# Editing a minibinder against a Pseudomonas N-acetyltransferase domain protein

The target is an N-acetyltransferase domain-containing protein from Pseudomonas.

Target sequence: MALPHEIEGNGLRLLRPRPEFAPLLHTALKRSYELHKEFLRWPNAEVSLIDAKESLQRSVTASNSSDPTAEKKYYIFTSELDTLVGCIGVRYLPEQECNSLGYWVNIDCAGRGYMTNALQLVLPFLKALPTVLFISERNESSKKLAVRAGFELYGTIVGNSEDARDRSHNTLIYRIESQGNR

Starting binder: MSEEEKSLNAIRAFLGLPPLDFEADAKELGVTLEEYEDFVEYMNFTDPGALFSMTEEQRAEAVLRFVERRKKQ

Modelled complex:
């Protein structure tokens, strides 16, 4: 399935990777780092503009790749293009005969329905195949978002934990089946 | 060995990808295991999902660049 270069709707614009997104990506990553740095192994490092530029370069390269399994990313903006809401990545899994999605939400935009709206814009282009999400069992907000976007719990990849009561290492597989138009 | 390595490899197995061996990879690249594990966390934070699409060569280059930049901080 060919994914369009741009998708617009619901007050959002979804754009394929471009190097000029780096300042807004940098801002979003810095905000996320400041809120999570207590839980990261590299507390003396900063998220620099160079980190954002390198992330975008990988995204541009993958998005332009002829490899059908390479990730195609959309960076999600409000219609004014002044706020980076987050990112959706799509890849094809040939052995599983499905699509895989990944996403992240700018912490300053979380809880406002933006990512649910963005997923609703992308999912119609993926409907010829089932689509899966991999979500940590600990991640309550992502589990709720998946359900709001129409995914259902499909399976569990059991983590290898020495504490049998600790299910936090499990990865959940959420899935939306292939479908035609309504 | 680490919980992060185990979790990453569980998803990789589901995807049909070969497992990563953090200790062996670090040794081959001449970096410490700690440096390699820091790289994995950094990548998962700054570019989620990238480790599932990188080739072995791309990952090796990214590890060395990360370690080199960190030494200059």

Every structure here is predicted, and every binding outcome is inferred from those models rather than measured.

## Mutant 1: F14->D

Binder F14, in helix 1, rests against target F134 and I173 and hydrogen-bonds through its backbone to target Q96. With aspartate here, the mutant underperforms the starting design in silico, so the start remains the incumbent.

D14 touches target F134 and I157, but the I173 contact and the Q96 bond disappear. A short, charged side chain probably suits this hydrophobic patch poorly, since it must shed water without gaining a charged partner.

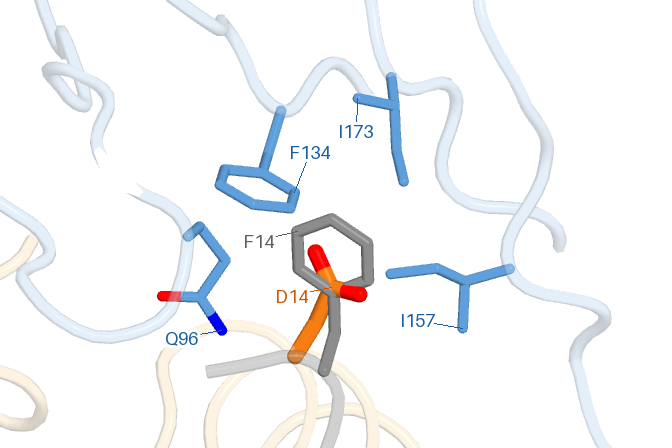
F14->D beside target Q96, F134, I157 and I173, with the old side chain gray, the new one orange and target residues blue. Throughout, dashed lines are the polar contacts of just the one model drawn; the discussion ignores those that don't recur across predictions.

## Mutant 2: E34->D + E41->K + D47->Y

In binder helix 3, E34 grazes target R41, while E41 lies against target L40, R41 and W42 and hydrogen-bonds to the R41 backbone. Binder loop residue D47 forms salt bridges with target R58 and K73. Computed binding goes down sharply, and the edits are dropped.

The mutant cannot be placed reliably on the target, so its contacts are unknown. Losing two negative charges and adding a positive one near basic target residues is a plausible cause, though no single edit can be blamed.

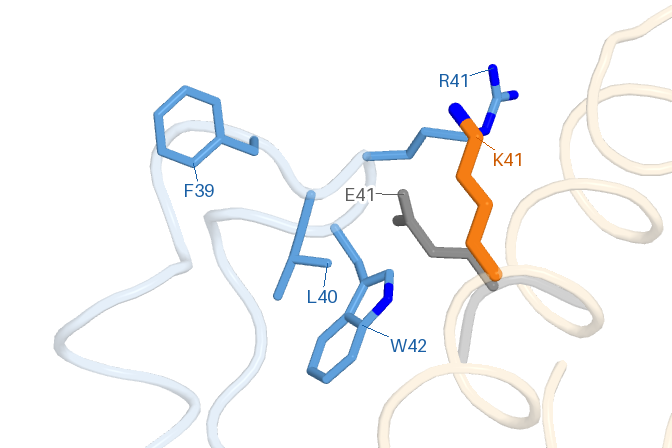
E41->K, overlaid on the incumbent's pose, with target F39, L40, R41 and W42.

## Mutant 3: R65->A

Binder R65, in helix 4, makes a salt bridge with target E54. The alanine mutant comes out about level in the prediction, and the incumbent stays.

A65 has no lasting contact with the target. The bridge apparently contributes little, as is common when water competes for both charges.

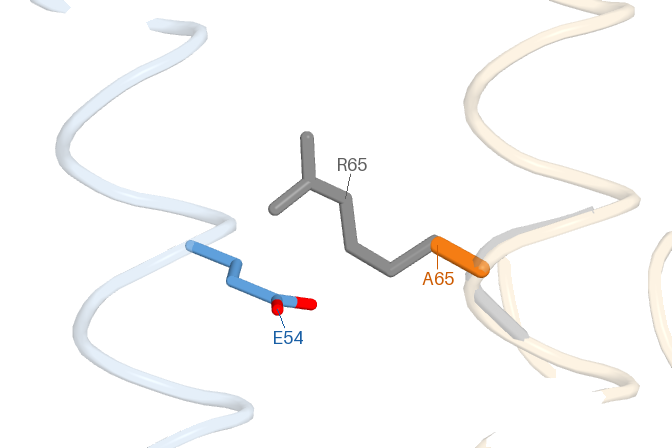
R65->A beside target E54.

## Mutant 4: F52->Y

F52, in a binder loop, only brushes target R91. Adding a hydroxyl leaves computed binding essentially unchanged, so F52 is retained.

Y52 makes the same marginal contact, which suggests that the hydroxyl finds no useful partner.

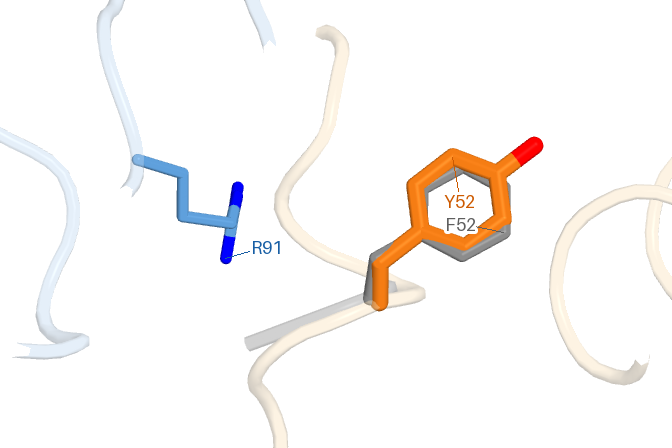
F52->Y beside target R91.

## Mutant 5: S53->K

The next binder loop residue, S53, also scarcely reaches target R91. The lysine mutant is a poorer predicted binder and is set aside.

K53 gains a salt bridge with target E71, while binder K6 loses contact with target N160. That loss also occurs harmlessly with R65->A, so the contacts do not explain the decline.

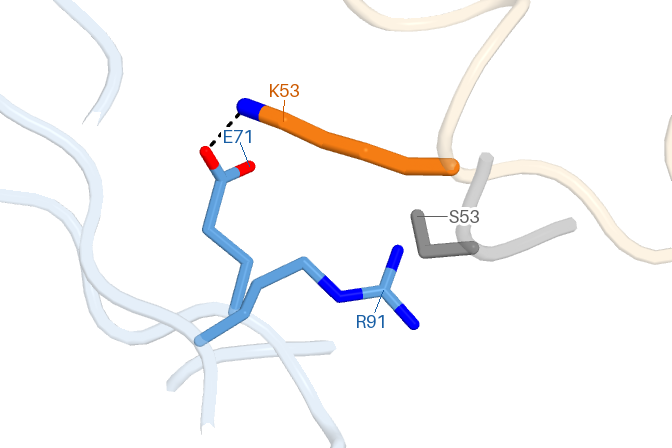
S53->K with target E71 and R91.

## Mutant 6: E3->A

Binder E3, early in helix 1, leans on target H169. Alanine performs about as well in silico and does not displace the incumbent.

A3 leaves target H169 and merely skims target S161 and D166, so the original contact seems dispensable.

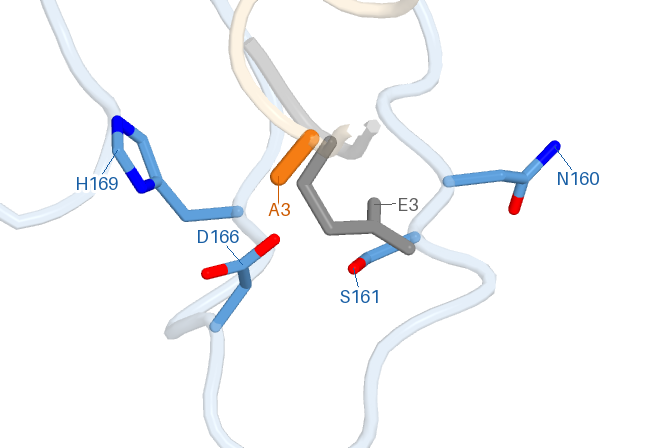
E3->A with target N160, S161, D166 and H169.

## Mutant 7: R65->K

This edit keeps the positive charge at binder position 65, where arginine pairs with target E54. The prediction is roughly a tie, and R65 stays.

K65 preserves the salt bridge. Since alanine fares similarly without it, the position appears tolerant.

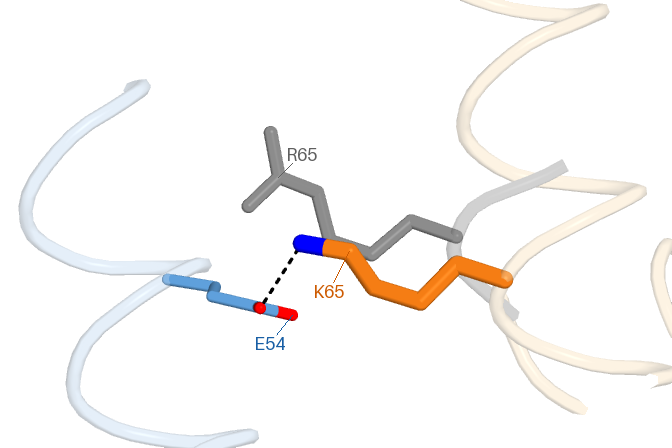
R65->K beside target E54.

## Mutant 8: E3->Q + F14->V + E37->Q

Binder E3 touches target H169, binder F14 covers target F134 and I173, and binder E37, in helix 3, forms a salt bridge with target R41. The mutant comes out behind in the prediction and is discarded.

Q3 shifts to target N160, V14 keeps target F134 and Q96 but loses I173, and Q37 has no stable partner. Reduced hydrophobic coverage or the missing bridge could each be responsible.

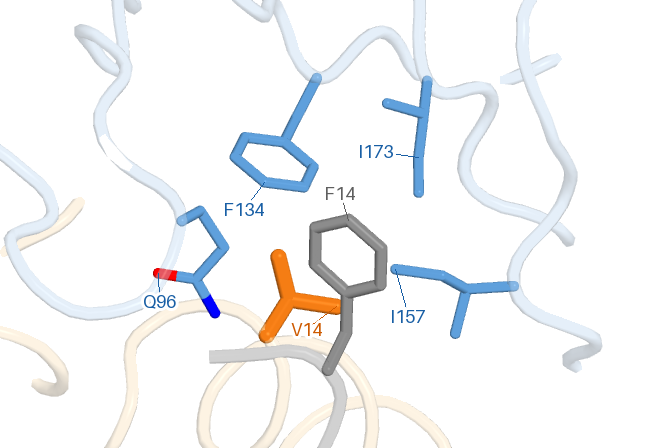
F14->V with target Q96, F134, I157 and I173.

## Mutant 9: R70->Y

Binder R70, in helix 4, makes only glancing contact with target W42. The tyrosine mutant outperforms the incumbent in silico and takes its place.

Y70 settles against target W42, A45 and D51 and hydrogen-bonds to D51. Tyrosine likely suits this mixed surface because its ring covers nonpolar atoms while its hydroxyl can donate to a carboxylate.

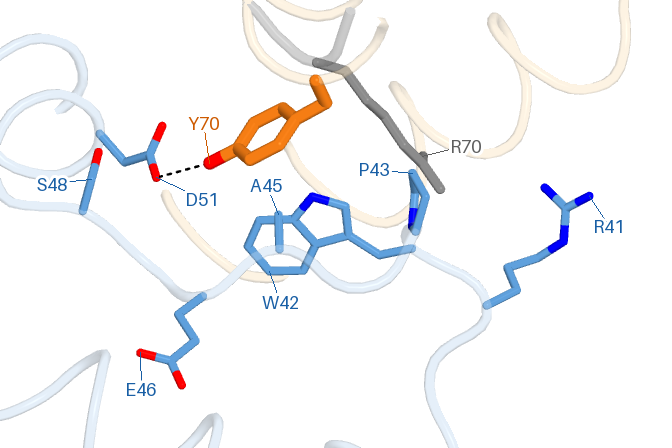
R70->Y with target R41, W42, P43, A45, E46, S48 and D51.

## Mutant 10: E34->R

In the incumbent, now carrying Y70, binder E34 lies just within reach of target R41. Reversing its charge hardly moves computed binding, and the edit is not kept.

R34 puts a positive charge near target R41 with no evident penalty, perhaps because side chains at the rim can turn toward water.

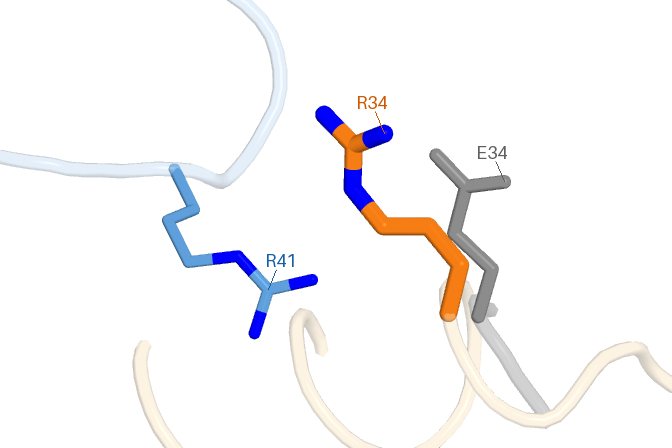
E34->R beside target R41.

## Mutant 11: L15->M

Binder L15, in helix 1, sits against target L93 and F134. With methionine, computed binding goes up, and this mutant becomes the incumbent.

M15 touches the same residues, so its partners alone do not explain the gain. Its flexible, unbranched chain may fit the hydrophobic surface more closely.

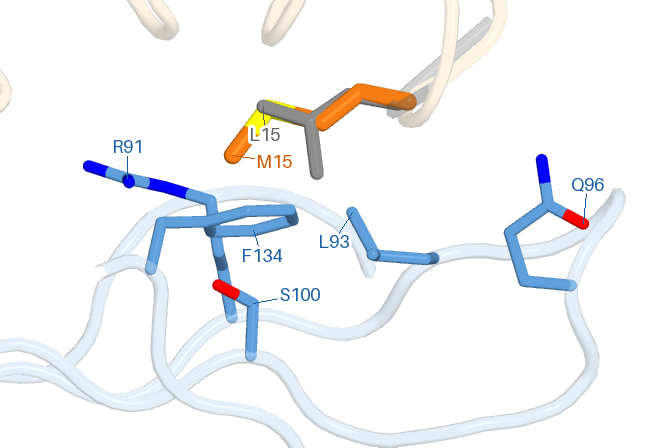
L15->M with target R91, L93, Q96, S100 and F134.

## Mutant 12: D38->E

Binder D38, in helix 3, forms a salt bridge with target R41 and touches target W42 and P43. The longer acid roughly matches the incumbent in silico, so D38 remains.

E38 lies against target R41 and W42 without the bridge. Either that bridge is worth little or the new packing offsets its loss.

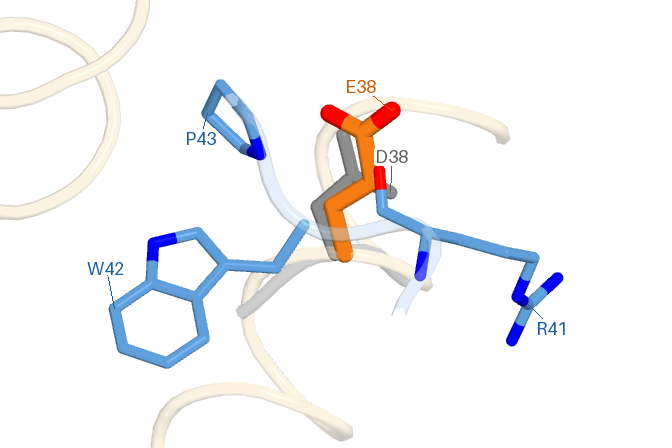
D38->E with target R41, W42 and P43.

## Mutant 13: K6->Q + A10->G + T46->I

In the incumbent's helix 1, K6 has no consistent partner and A10 touches target I157. Binder T46, in helix 3, grazes target L29 and S55. The mutant comes out ahead in the prediction, and all three edits are carried forward.

Q6 reaches target N160, G10 largely lets go of target I157, and I46 nestles against target V47 and D51. Binder S7 also gains a hydrogen bond to target T171. Added hydrophobic contact from I46 or a reseating of helix 1 may help, but the edits are not tested separately.

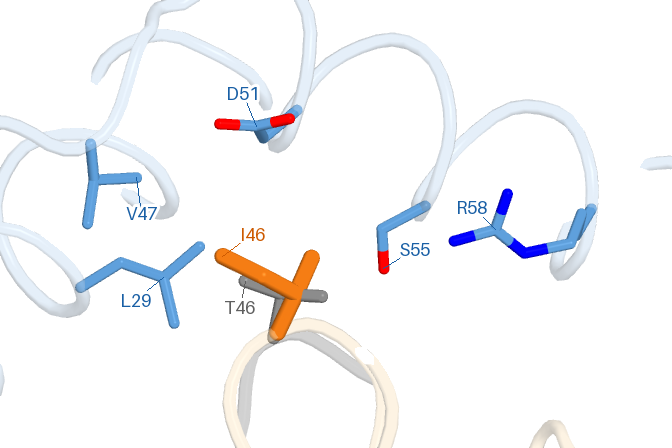
T46->I with target L29, V47, D51, S55 and R58.

## Mutant 14: I11->Q + F14->A + Y42->F

Binder I11, in helix 1, contacts target F134 and T171, and binder F14 now covers target L93, F134 and I173. Binder Y42, in helix 3, rests on target W42 and hydrogen-bonds to target D51. This combination underperforms in silico, leaving the incumbent in place.

Q11 and A14 both still meet target F134 but lose their other packing partners. F42 keeps its packing but lacks the hydrogen bond. Thinner hydrophobic coverage and the missing hydroxyl may both contribute.

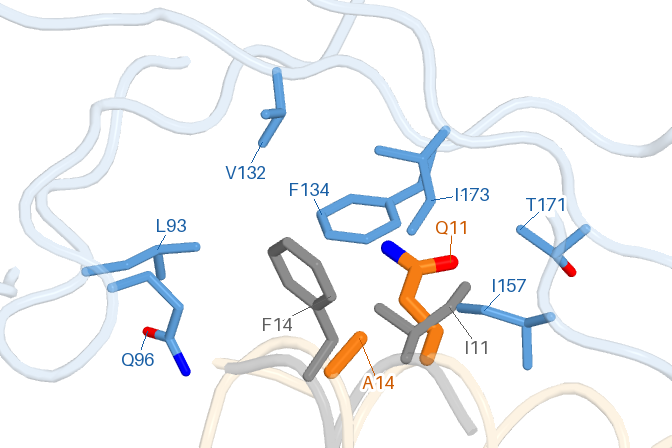
F14->A + I11->Q with target L93, Q96, V132, F134, I157, T171 and I173.

## Mutant 15: F14->I + E41->D + Y70->R

Binder F14 occupies the patch around target F134, binder E41 touches target L40 and R41, and binder Y70 meets target W42, N44 and D51. The result is a poorer predicted binder, and the incumbent stands.

I14 contacts target Q96, F134 and I157 but gives up L93, I173 and the Q96 hydrogen bond. D41 keeps its bond to the target R41 backbone but loses target L40, and R70 retains only target W42. Undoing the favorable R70->Y edit probably costs something, and the other two may add to it.

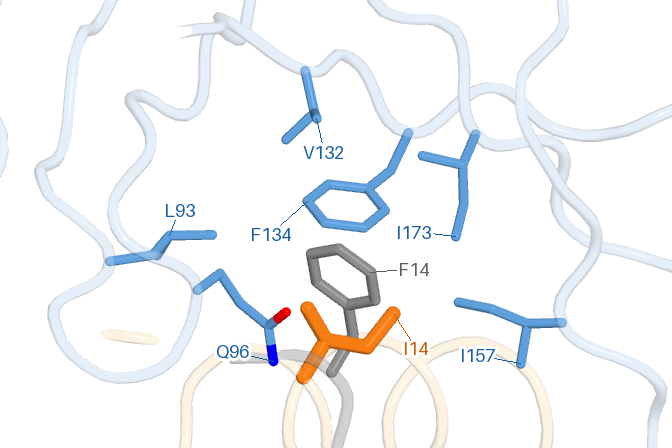
F14->I with target L93, Q96, V132, F134, I157 and I173.

## The final design: K6->Q + A10->G + L15->M + T46->I + R70->Y

Mutant 13 is the best overall, a far better predicted binder than the start, with a confidently modelled interface.

Final sequence: MSEEEQSLNGIRAFMGLPPLDFEADAKELGVTLEEYEDFVEYMNFIDPGALFSMTEEQRAEAVLRFVERYKKQ

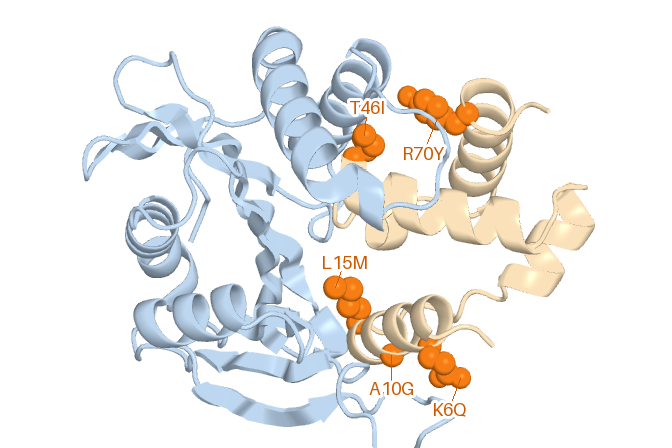
The final complex, with the target pale blue, the binder pale orange and side chains that differ from the start as orange spheres.

## What this target wants from a binder

The predictions favor substantial hydrophobic side chains over the target's strand residues L93, F134 and I173, supplied by binder I11, F14 and M15. Methionine is preferred to leucine at position 15. Every mutant replacing F14 falls behind, although only aspartate is tested alone.

Around target W42 and D51, the models favor rings that can also hydrogen-bond, as binder Y42 and Y70 do, with the clearest evidence for Y70. Binder F45 and I46 add nonpolar contact nearby, though neither contribution is isolated.

Near the target's basic residues, the favored design keeps its acids: binder E37, D38 and E41 at target R41, and binder D47 at target R58 and K73. Binder positions 3, 34, 38, 52 and 65 tolerate the single edits tried. The predictions argue against stripping several of those acids together, placing aspartate at binder position 14 or lysine at 53, and assuming that an extra salt bridge will help.